Biochemist: The target is a DUF2267 domain-containing protein, with this sequence: MPTDSEESSQIVASLAHRVGHNADIAQVADAIVTTLQEMDAALTPIIGQQGVAALYRRSLHLCASTHPRLAGTYESVQPGMDLTELKSVLVQQSEAEAIFFGEAFLKTFYELLTTLIGPSLTARLLRAVWENSLGGSPAQDTSS

The starting design is a 65-residue minibinder: SWHLRRTIKDLRRNLKAFPKNLFKLLKREFGGVYTDKEIEKIVKNEFKHHKAFFERQIRMLEAML

Co-folded model of the target and the binder:
């Protein structure tokens, strides 16, 4: 179905915008973590803290099949979204590897969320997250 | 419109399926941490919180028909 691929492309573009040009690994890791923090804030009122944590862990698990260097992150993750641990693993990767992981992870998370709550509600809930990354956020840029 | 009716139908389906789907997700990821009974309690609590949100989204779309 074509609708999910359009939202998935927006996720990739959103991450690319946060990362920017010539980002070092710390900046790449920060961009990924910030995106996940914003997703957590948007989703926790709707699917609960445990629901977000489970999507996070499931996304890590699925990504481990294509990113074995990150397989350990889901084994050490507590019930909850441990972004400090994720960041610590990401900063050990190259910028390119971390970006590749971030794109794959966010696409996987989006797809799993869509399965849980449907594409329409997923798109509505995550709109602010994409807008924040593109400079359309009221907190970052009020010139809408 | 046809798209709006489809969206409402999908939202209703997803609202109805949410407790089962959340249970499956929690069981898969936290079945070694929580018992089934504990997962059922979590699901019931979370469903209370967002049922009103889902129903509000559906009502908003129905008003556009």
């Amino acid at each position: 179905m074509p609708t999910d691929s359009e939202e998935s492309s927006q996720i990739v573009a959103s991450l690319a915008h946060r990362v920017g040009h010539n980002a070092d690994i710390a900046q790449v890791a920060d961009a990924i973590v910030t995106t996940l923090q914003e997703m957590d804030a948007a989703l926790t009122p709707i699917i609960g803290q445990q629901g977000v944590a489970a999507l996070y862990r499931r996304s890590l698990h699925l990504c481990a099949s294509t990113h074995p260097r990150l397989a350990g992150t889901y084994e050490s993750v507590q019930p909850g979204m441990d972004l400090t641990e994720l960041k610590s693993v990401l900063v050990q990767q190259s910028e390119a590897e971390a970006i590749f992981f971030g794109e794959a992870f966010l696409k996987t998370f989006y797809e799993l969320l869509t399965t849980l709550i449907g594409p329409s509600l997923t798109a509505r809930l995550l709109r602010a997250v994409w807008e924040n990354s593109l400079g359309g956020s009221p907190a970052q840029d009020t010139s809408s | 419109s046809w798209h709006l009716r489809r969206t409402i139908k999908d939202l209703r389906r997803n609202l109805k399926a949410f407790p089962k789907n959340l249970f499956k997700l929690l069981k898969r990821e936290f079945g070694g941490v929580y018992t089934d009974k504990e997962i059922e309690k979590i699901v019931k609590n979370e469903f209370k919180h967002h049922k009103a949100f889902f129903e509000r989204q559906i009502r908003m779309l129905e008003a556009m028909l």

Where does it sit?

Structural biologist: Its two helices lie against a mostly helical site. The target offers hydrophobic side chains, including Ile46, Ile47, Leu116, Ile117 and Leu121, along with polar Gln50 and Ser120 and positively charged Arg57 and Arg58. Every structure and binding outcome here is computed rather than measured. Each trial is compared with the best design so far, the reference.

Biochemist: What does Asn21Arg do?

Structural biologist: Asn21, in the binder's first helix, only grazes target Thr115 and Leu116. The substitution is predicted to be beneficial and enters the reference. Arg21 hydrogen-bonds to the backbone of both residues and rests against Leu116. Its greater length probably brings hydrogen-bond donors within reach of their carbonyls.

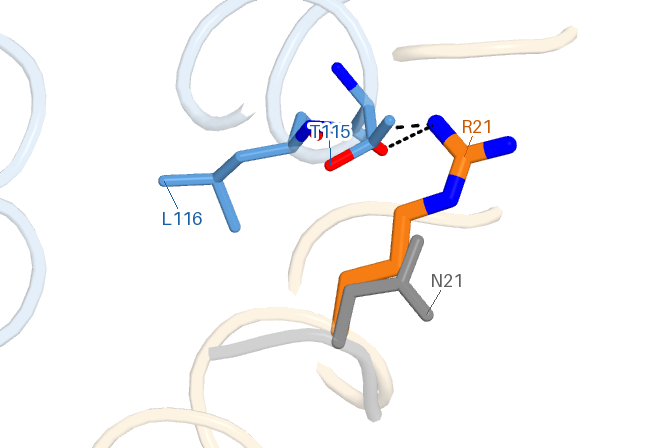
Asn21Arg beside Thr115 and Leu116, with the old side chain gray, the new one orange and target residues blue. These views use one predicted model apiece and draw its polar contacts as dashes; some don't hold up in repeat predictions, and the text doesn't count them.

Biochemist: And Phe18Ala, in the same helix?

Structural biologist: Phe18 nestles against target Ile47, Leu116 and Ile117. Alanine is expected to reduce affinity sharply. It retains only a faint contact with Leu116, and although binder His50 trades target Ile117 for Ile47, that apparently cannot replace the ring's hydrophobic surface.

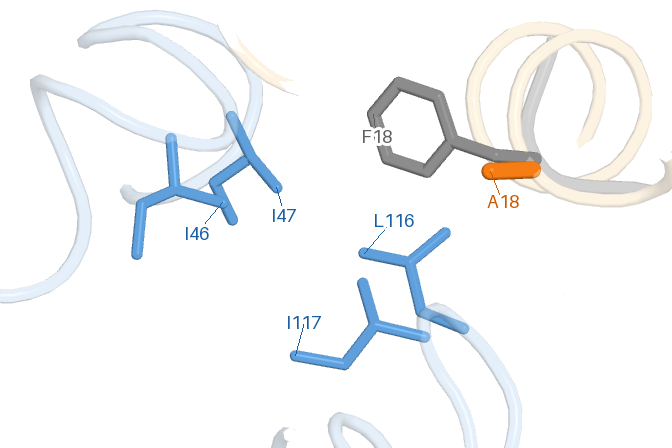
Phe18Ala with target Ile46, Ile47, Leu116 and Ile117.

Biochemist: What about Leu22Lys?

Structural biologist: Leu22, a turn further along, lightly brushes target Ile47, Gly51 and Leu116. Lysine is predicted to be highly damaging. The binder can no longer be placed reliably, so I can only infer that a charge is costly in this nonpolar setting.

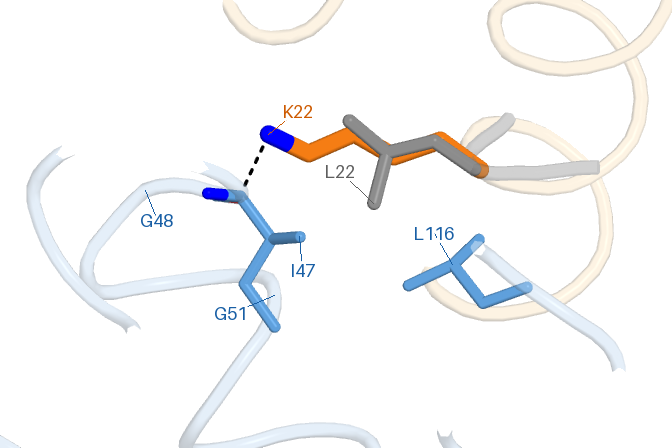
Leu22Lys with target Ile47, Gly48, Gly51 and Leu116.

Biochemist: How does Leu26His fare?

Structural biologist: Leu26, also in the first helix, leans on target Gln50. The prediction is strongly deleterious. No dependable binding arrangement emerges, but a flat, polar imidazole may fit poorly where an aliphatic side chain sits.

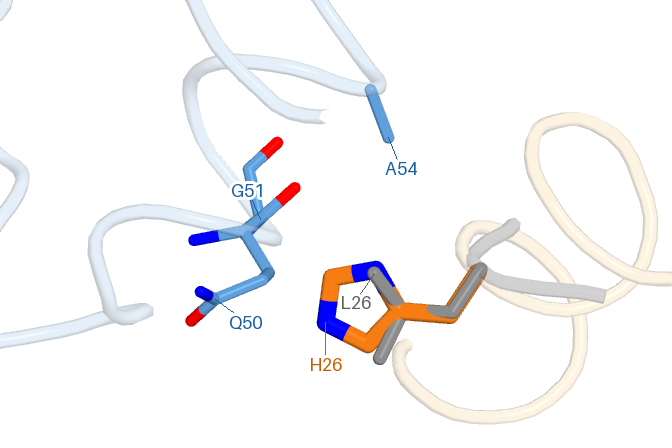
Leu26His overlaid on the reference pose, with target Gln50, Gly51 and Ala54.

Biochemist: What happens with Asp10Leu + Phe54Arg?

Structural biologist: Asp10, in the first helix, has no consistent partner, while Phe54, in the second, contacts target Leu121. Together the substitutions are expected to reduce affinity greatly. The binder's position becomes uncertain. Arginine beside a hydrophobic residue is a plausible cause, though neither change is isolated.

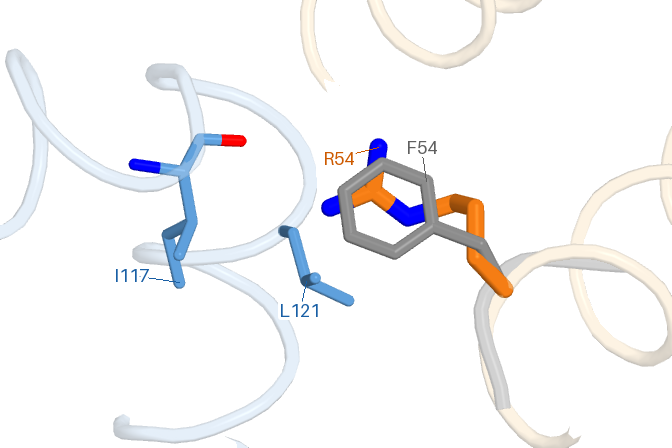
Phe54Arg overlaid on the reference pose, with target Ile117 and Leu121.

Biochemist: And Glu29Leu + Phe53Asp?

Structural biologist: Glu29, in the first helix, lies against target Ala54, Arg57 and Arg58, with a salt bridge and a backbone hydrogen bond to Arg57. Phe53, in the second, covers target Ile46, Leu121 and Leu125. This pair is predicted to be severely deleterious, and gives no trustworthy pose. Removing a complementary charge or putting a carboxylate among hydrophobic residues could each be responsible.

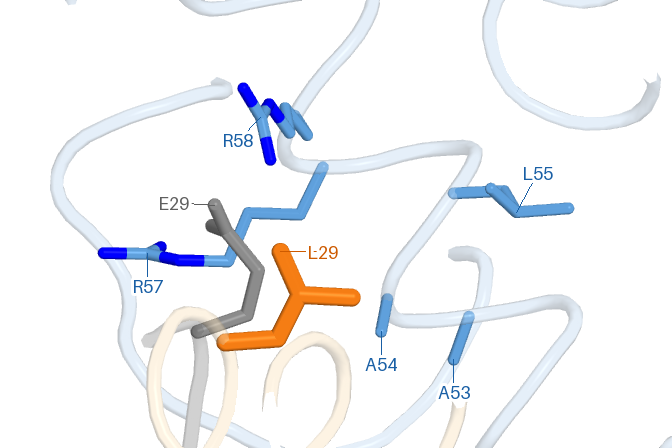
Glu29Leu overlaid on the reference pose, with target Ala54, Arg57 and Arg58.

Biochemist: What of Asp10Asn + Leu11Ile?

Structural biologist: Asp10 lacks a steady contact, and its neighbor Leu11 just reaches target Ser120 and Leu121. The combination is predicted to be very damaging. The modelled complex is unreliable, and the sparse original contacts do not explain so large an effect from such conservative substitutions.

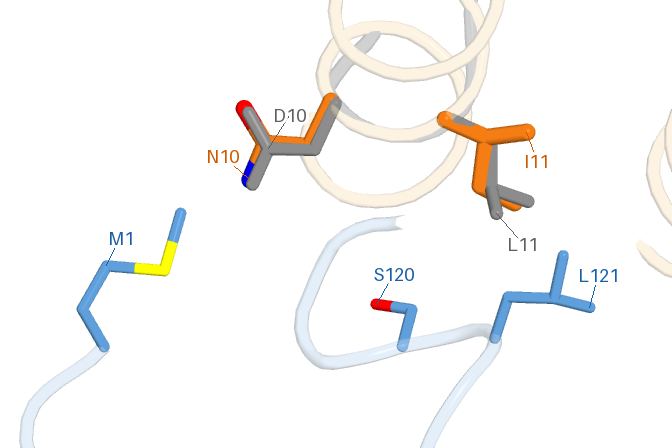
Asp10Asn + Leu11Ile overlaid on the reference pose, with target Ser120 and Leu121.

Biochemist: What does Arg28Gly change?

Structural biologist: Arg28, in the first helix, sits against target Arg58, bringing two positive charges close. Glycine is predicted to be neutral, so the reference still carries only Asn21Arg. Gly28 hardly meets Arg58, and relief from repulsion may offset the lost packing.

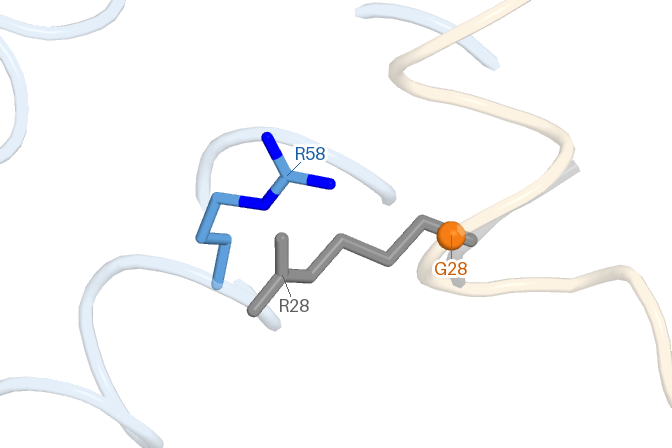
Arg28Gly with target Arg58.

Biochemist: How about Glu46Leu + Phe53Ile, in the second helix?

Structural biologist: Glu46 contacts target Ile47 and Gly48 and hydrogen-bonds to the Gly48 backbone, while Phe53 spans target Ile46, Leu121 and Leu125. A large reduction in affinity is expected. Leu46 keeps the packing without the hydrogen bond, Ile53 reaches only Ile46, and binder His50 loses its packing against target Ile46 and Ile117. Thinner hydrophobic coverage is a likely reason, but this trial cannot apportion the effect.

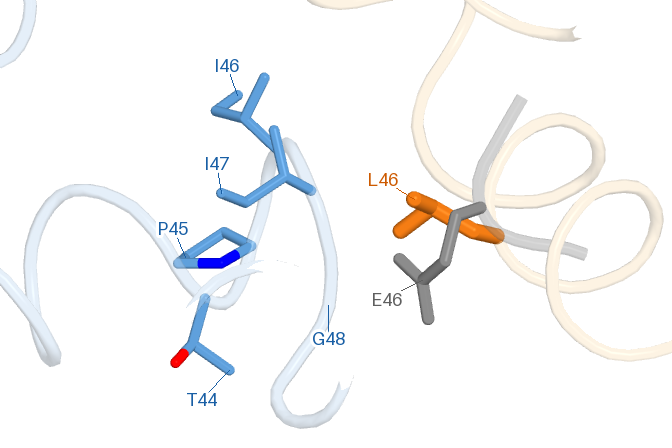
Glu46Leu with target Ile46, Ile47 and Gly48.

Biochemist: And Asp10Glu + Phe54Val?

Structural biologist: Asp10 is still without a regular partner, and Phe54 rests on target Leu121. The pair is expected to enhance affinity greatly, and both substitutions join Arg21 in the reference. Glu10 lies against target Pro119 and Ser120, hydrogen-bonding to the serine's side chain and backbone. Val54 only skims Leu121, and binder His50 loses its packing with target Ile46. Glutamate's extra methylene plausibly supplies the reach for those bonds, although valine's contribution cannot be separated.

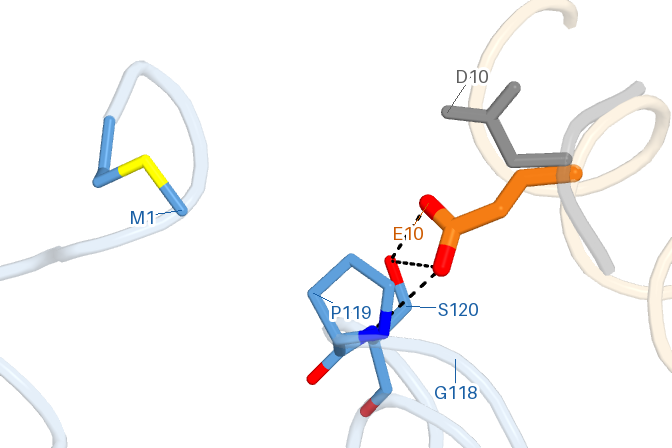
Asp10Glu with target Gly118, Pro119 and Ser120.

Biochemist: What comes of Leu11Glu + Tyr34Ile?

Structural biologist: Leu11 makes a glancing contact with target Leu121, and Tyr34, in the binder's loop, lies against target Pro79. The substitutions are predicted to be strongly deleterious, leaving no convincing placement. A charge near Leu121 or the loss of aromatic packing against proline might account for that.

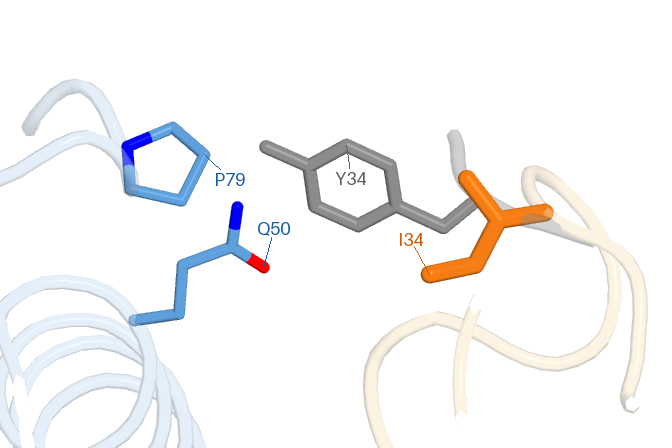
Tyr34Ile with target Gln50 and Pro79.

Biochemist: What about Arg28Trp?

Structural biologist: Arg28 again adjoins the like-charged target Arg58. Tryptophan is predicted to be tolerated, without displacing the reference. Its ring lies against Arg58. Since arginine, glycine and tryptophan fare alike, this position probably contributes little overall.

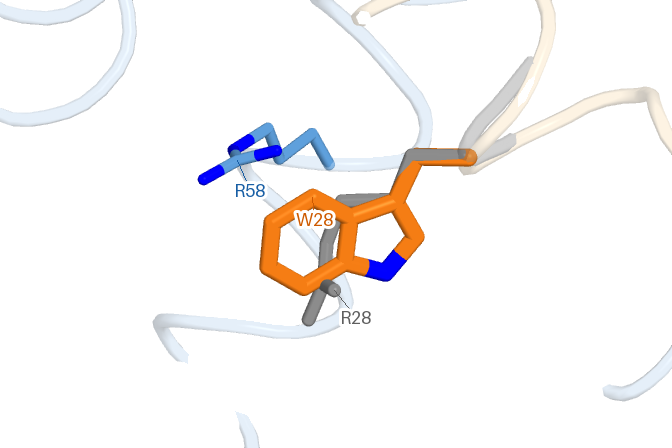
Arg28Trp with target Arg58.

Biochemist: And Arg21Phe + Leu25Val?

Structural biologist: Arg21 bonds to the backbone of target Thr115 and Leu116, while Leu25, a turn away, fits against target Ala54, Leu55 and Arg58. This pair is expected to reduce affinity substantially. The binder shifts: Phe21 meets target Glu111 and Thr115, Val25 scarcely reaches Glu111, and binder Glu10 loses its Pro119 contact and Ser120 hydrogen bonds. Phenylalanine cannot donate arginine's hydrogen bonds, and valine is shorter than leucine and less suited to helices, so either may unsettle the fit.

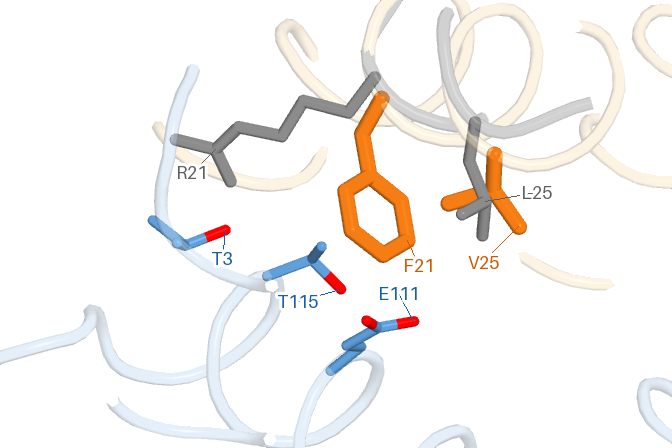
Arg21Phe + Leu25Val with the binders overlaid, beside target Glu111 and Thr115.

Biochemist: How does Asn14Gly compare?

Structural biologist: Asn14, in the first helix, touches target Ile117 and Gly118. The predicted effect is neutral, and the reference stands. Gly14 keeps only slight contact with Ile117. Binder Glu10 and Arg21 each lose a hydrogen bond to the target backbone, and Glu10 leaves Pro119. Binder Leu11 and Leu22, however, settle against target Leu121 and Leu116 respectively, which may compensate.

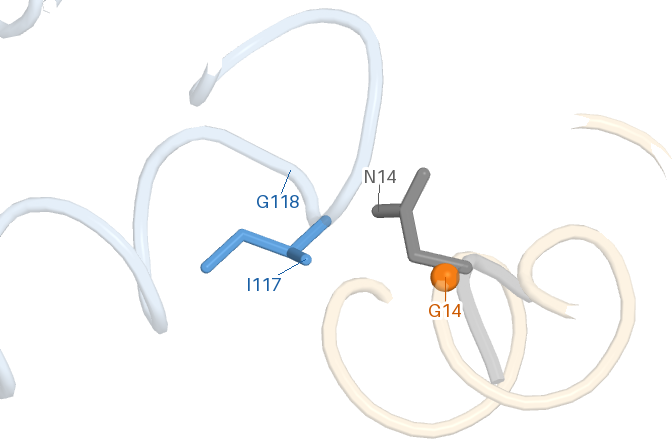
Asn14Gly with target Ile117 and Gly118.

Biochemist: What does Phe18Tyr do?

Structural biologist: Phe18 occupies the patch formed by target Ile47, Leu116 and Ile117. Affinity is expected to stay about the same, so phenylalanine remains. Tyr18 preserves those contacts, though binder Glu46 loses its packing with target Gly48. Set beside the alanine result, this suggests that the ring's bulk matters and an added hydroxyl can be accommodated.

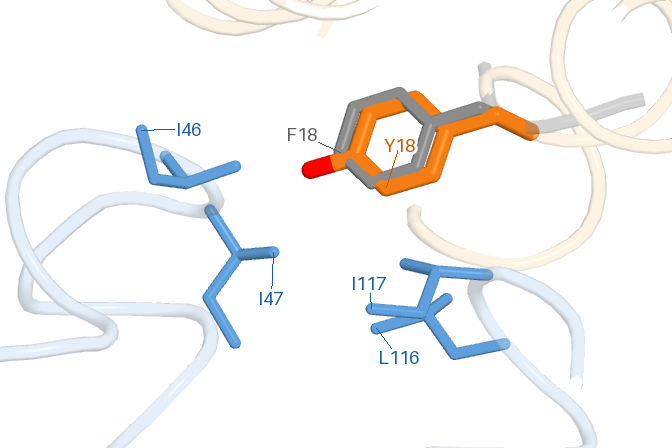
Phe18Tyr with target Ile46, Ile47, Leu116 and Ile117.

Biochemist: And Asn14Tyr?

Structural biologist: Asn14 sits over target Ile117 and Gly118. Tyrosine is predicted to be neutral and is not carried forward. It extends to target Thr115 and Pro119, but binder Arg21 loses its packing and hydrogen bond with Leu116, and binder Val33 leaves target Val77. The gains and losses seem to cancel.

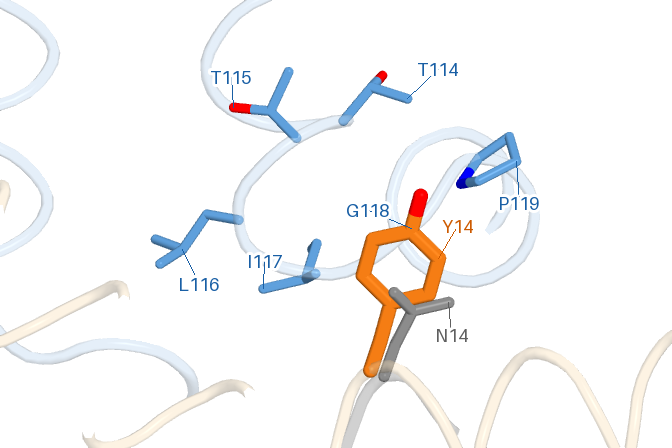
Asn14Tyr with target Thr115, Ile117, Gly118 and Pro119.

Biochemist: What happens with Glu46Ile?

Structural biologist: Glu46 lies along target Ile47 and Gly48, bonding to the latter's backbone. The substitution is predicted to be tolerated, leaving the reference unchanged. Isoleucine keeps the packing, so the hydrogen bond appears dispensable. That points toward Phe53Ile as the costlier part of Glu46Leu + Phe53Ile, although leucine and isoleucine need not behave identically.

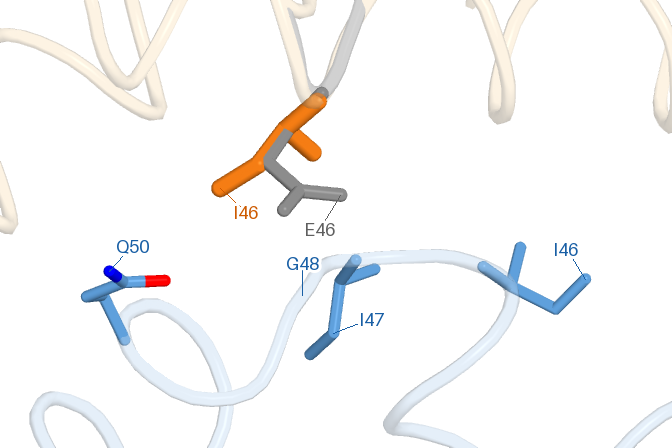
Glu46Ile with target Ile47, Gly48 and Gln50.

Biochemist: Which design is best overall?

Structural biologist: The one carrying Asp10Glu + Asn21Arg + Phe54Val. Its interface is confidently modelled, and it is expected to have greatly enhanced affinity over the start. Its sequence is: SWHLRRTIKELRRNLKAFPKRLFKLLKREFGGVYTDKEIEKIVKNEFKHHKAFVERQIRMLEAML

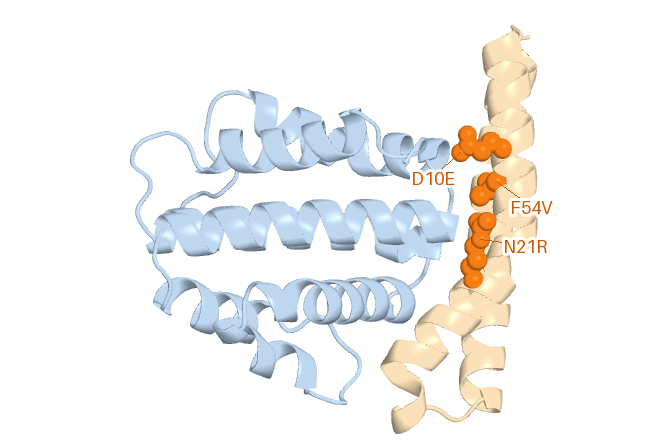
The whole final complex, with the target pale blue, the binder pale orange and side chains that differ from the start as orange spheres.

Biochemist: So what does this target want from a binder?

Structural biologist: The predictions favor a hydrophobic center with polar side chains long enough to reach the target's backbone. On the binder, that means phenylalanine or tyrosine at 18, leucine at 22 and 26, and arginine at 21 for target Thr115 and Leu116. Paired substitutions give less direct support to Glu10 beside target Ser120, accompanied by Val54, and to keeping Leu25, Tyr34, Glu29 opposite the target's arginines, and Phe53 across target Ile46, Leu121 and Leu125.

Binder positions 14 and 28 accept very different side chains, and 46 accepts isoleucine. The predictions disfavor shrinking 18 to alanine, lysine at 22 and histidine at 26. More tentatively, they argue against charges at 11, 53 or 54, which face the target's hydrophobic surface around Leu121.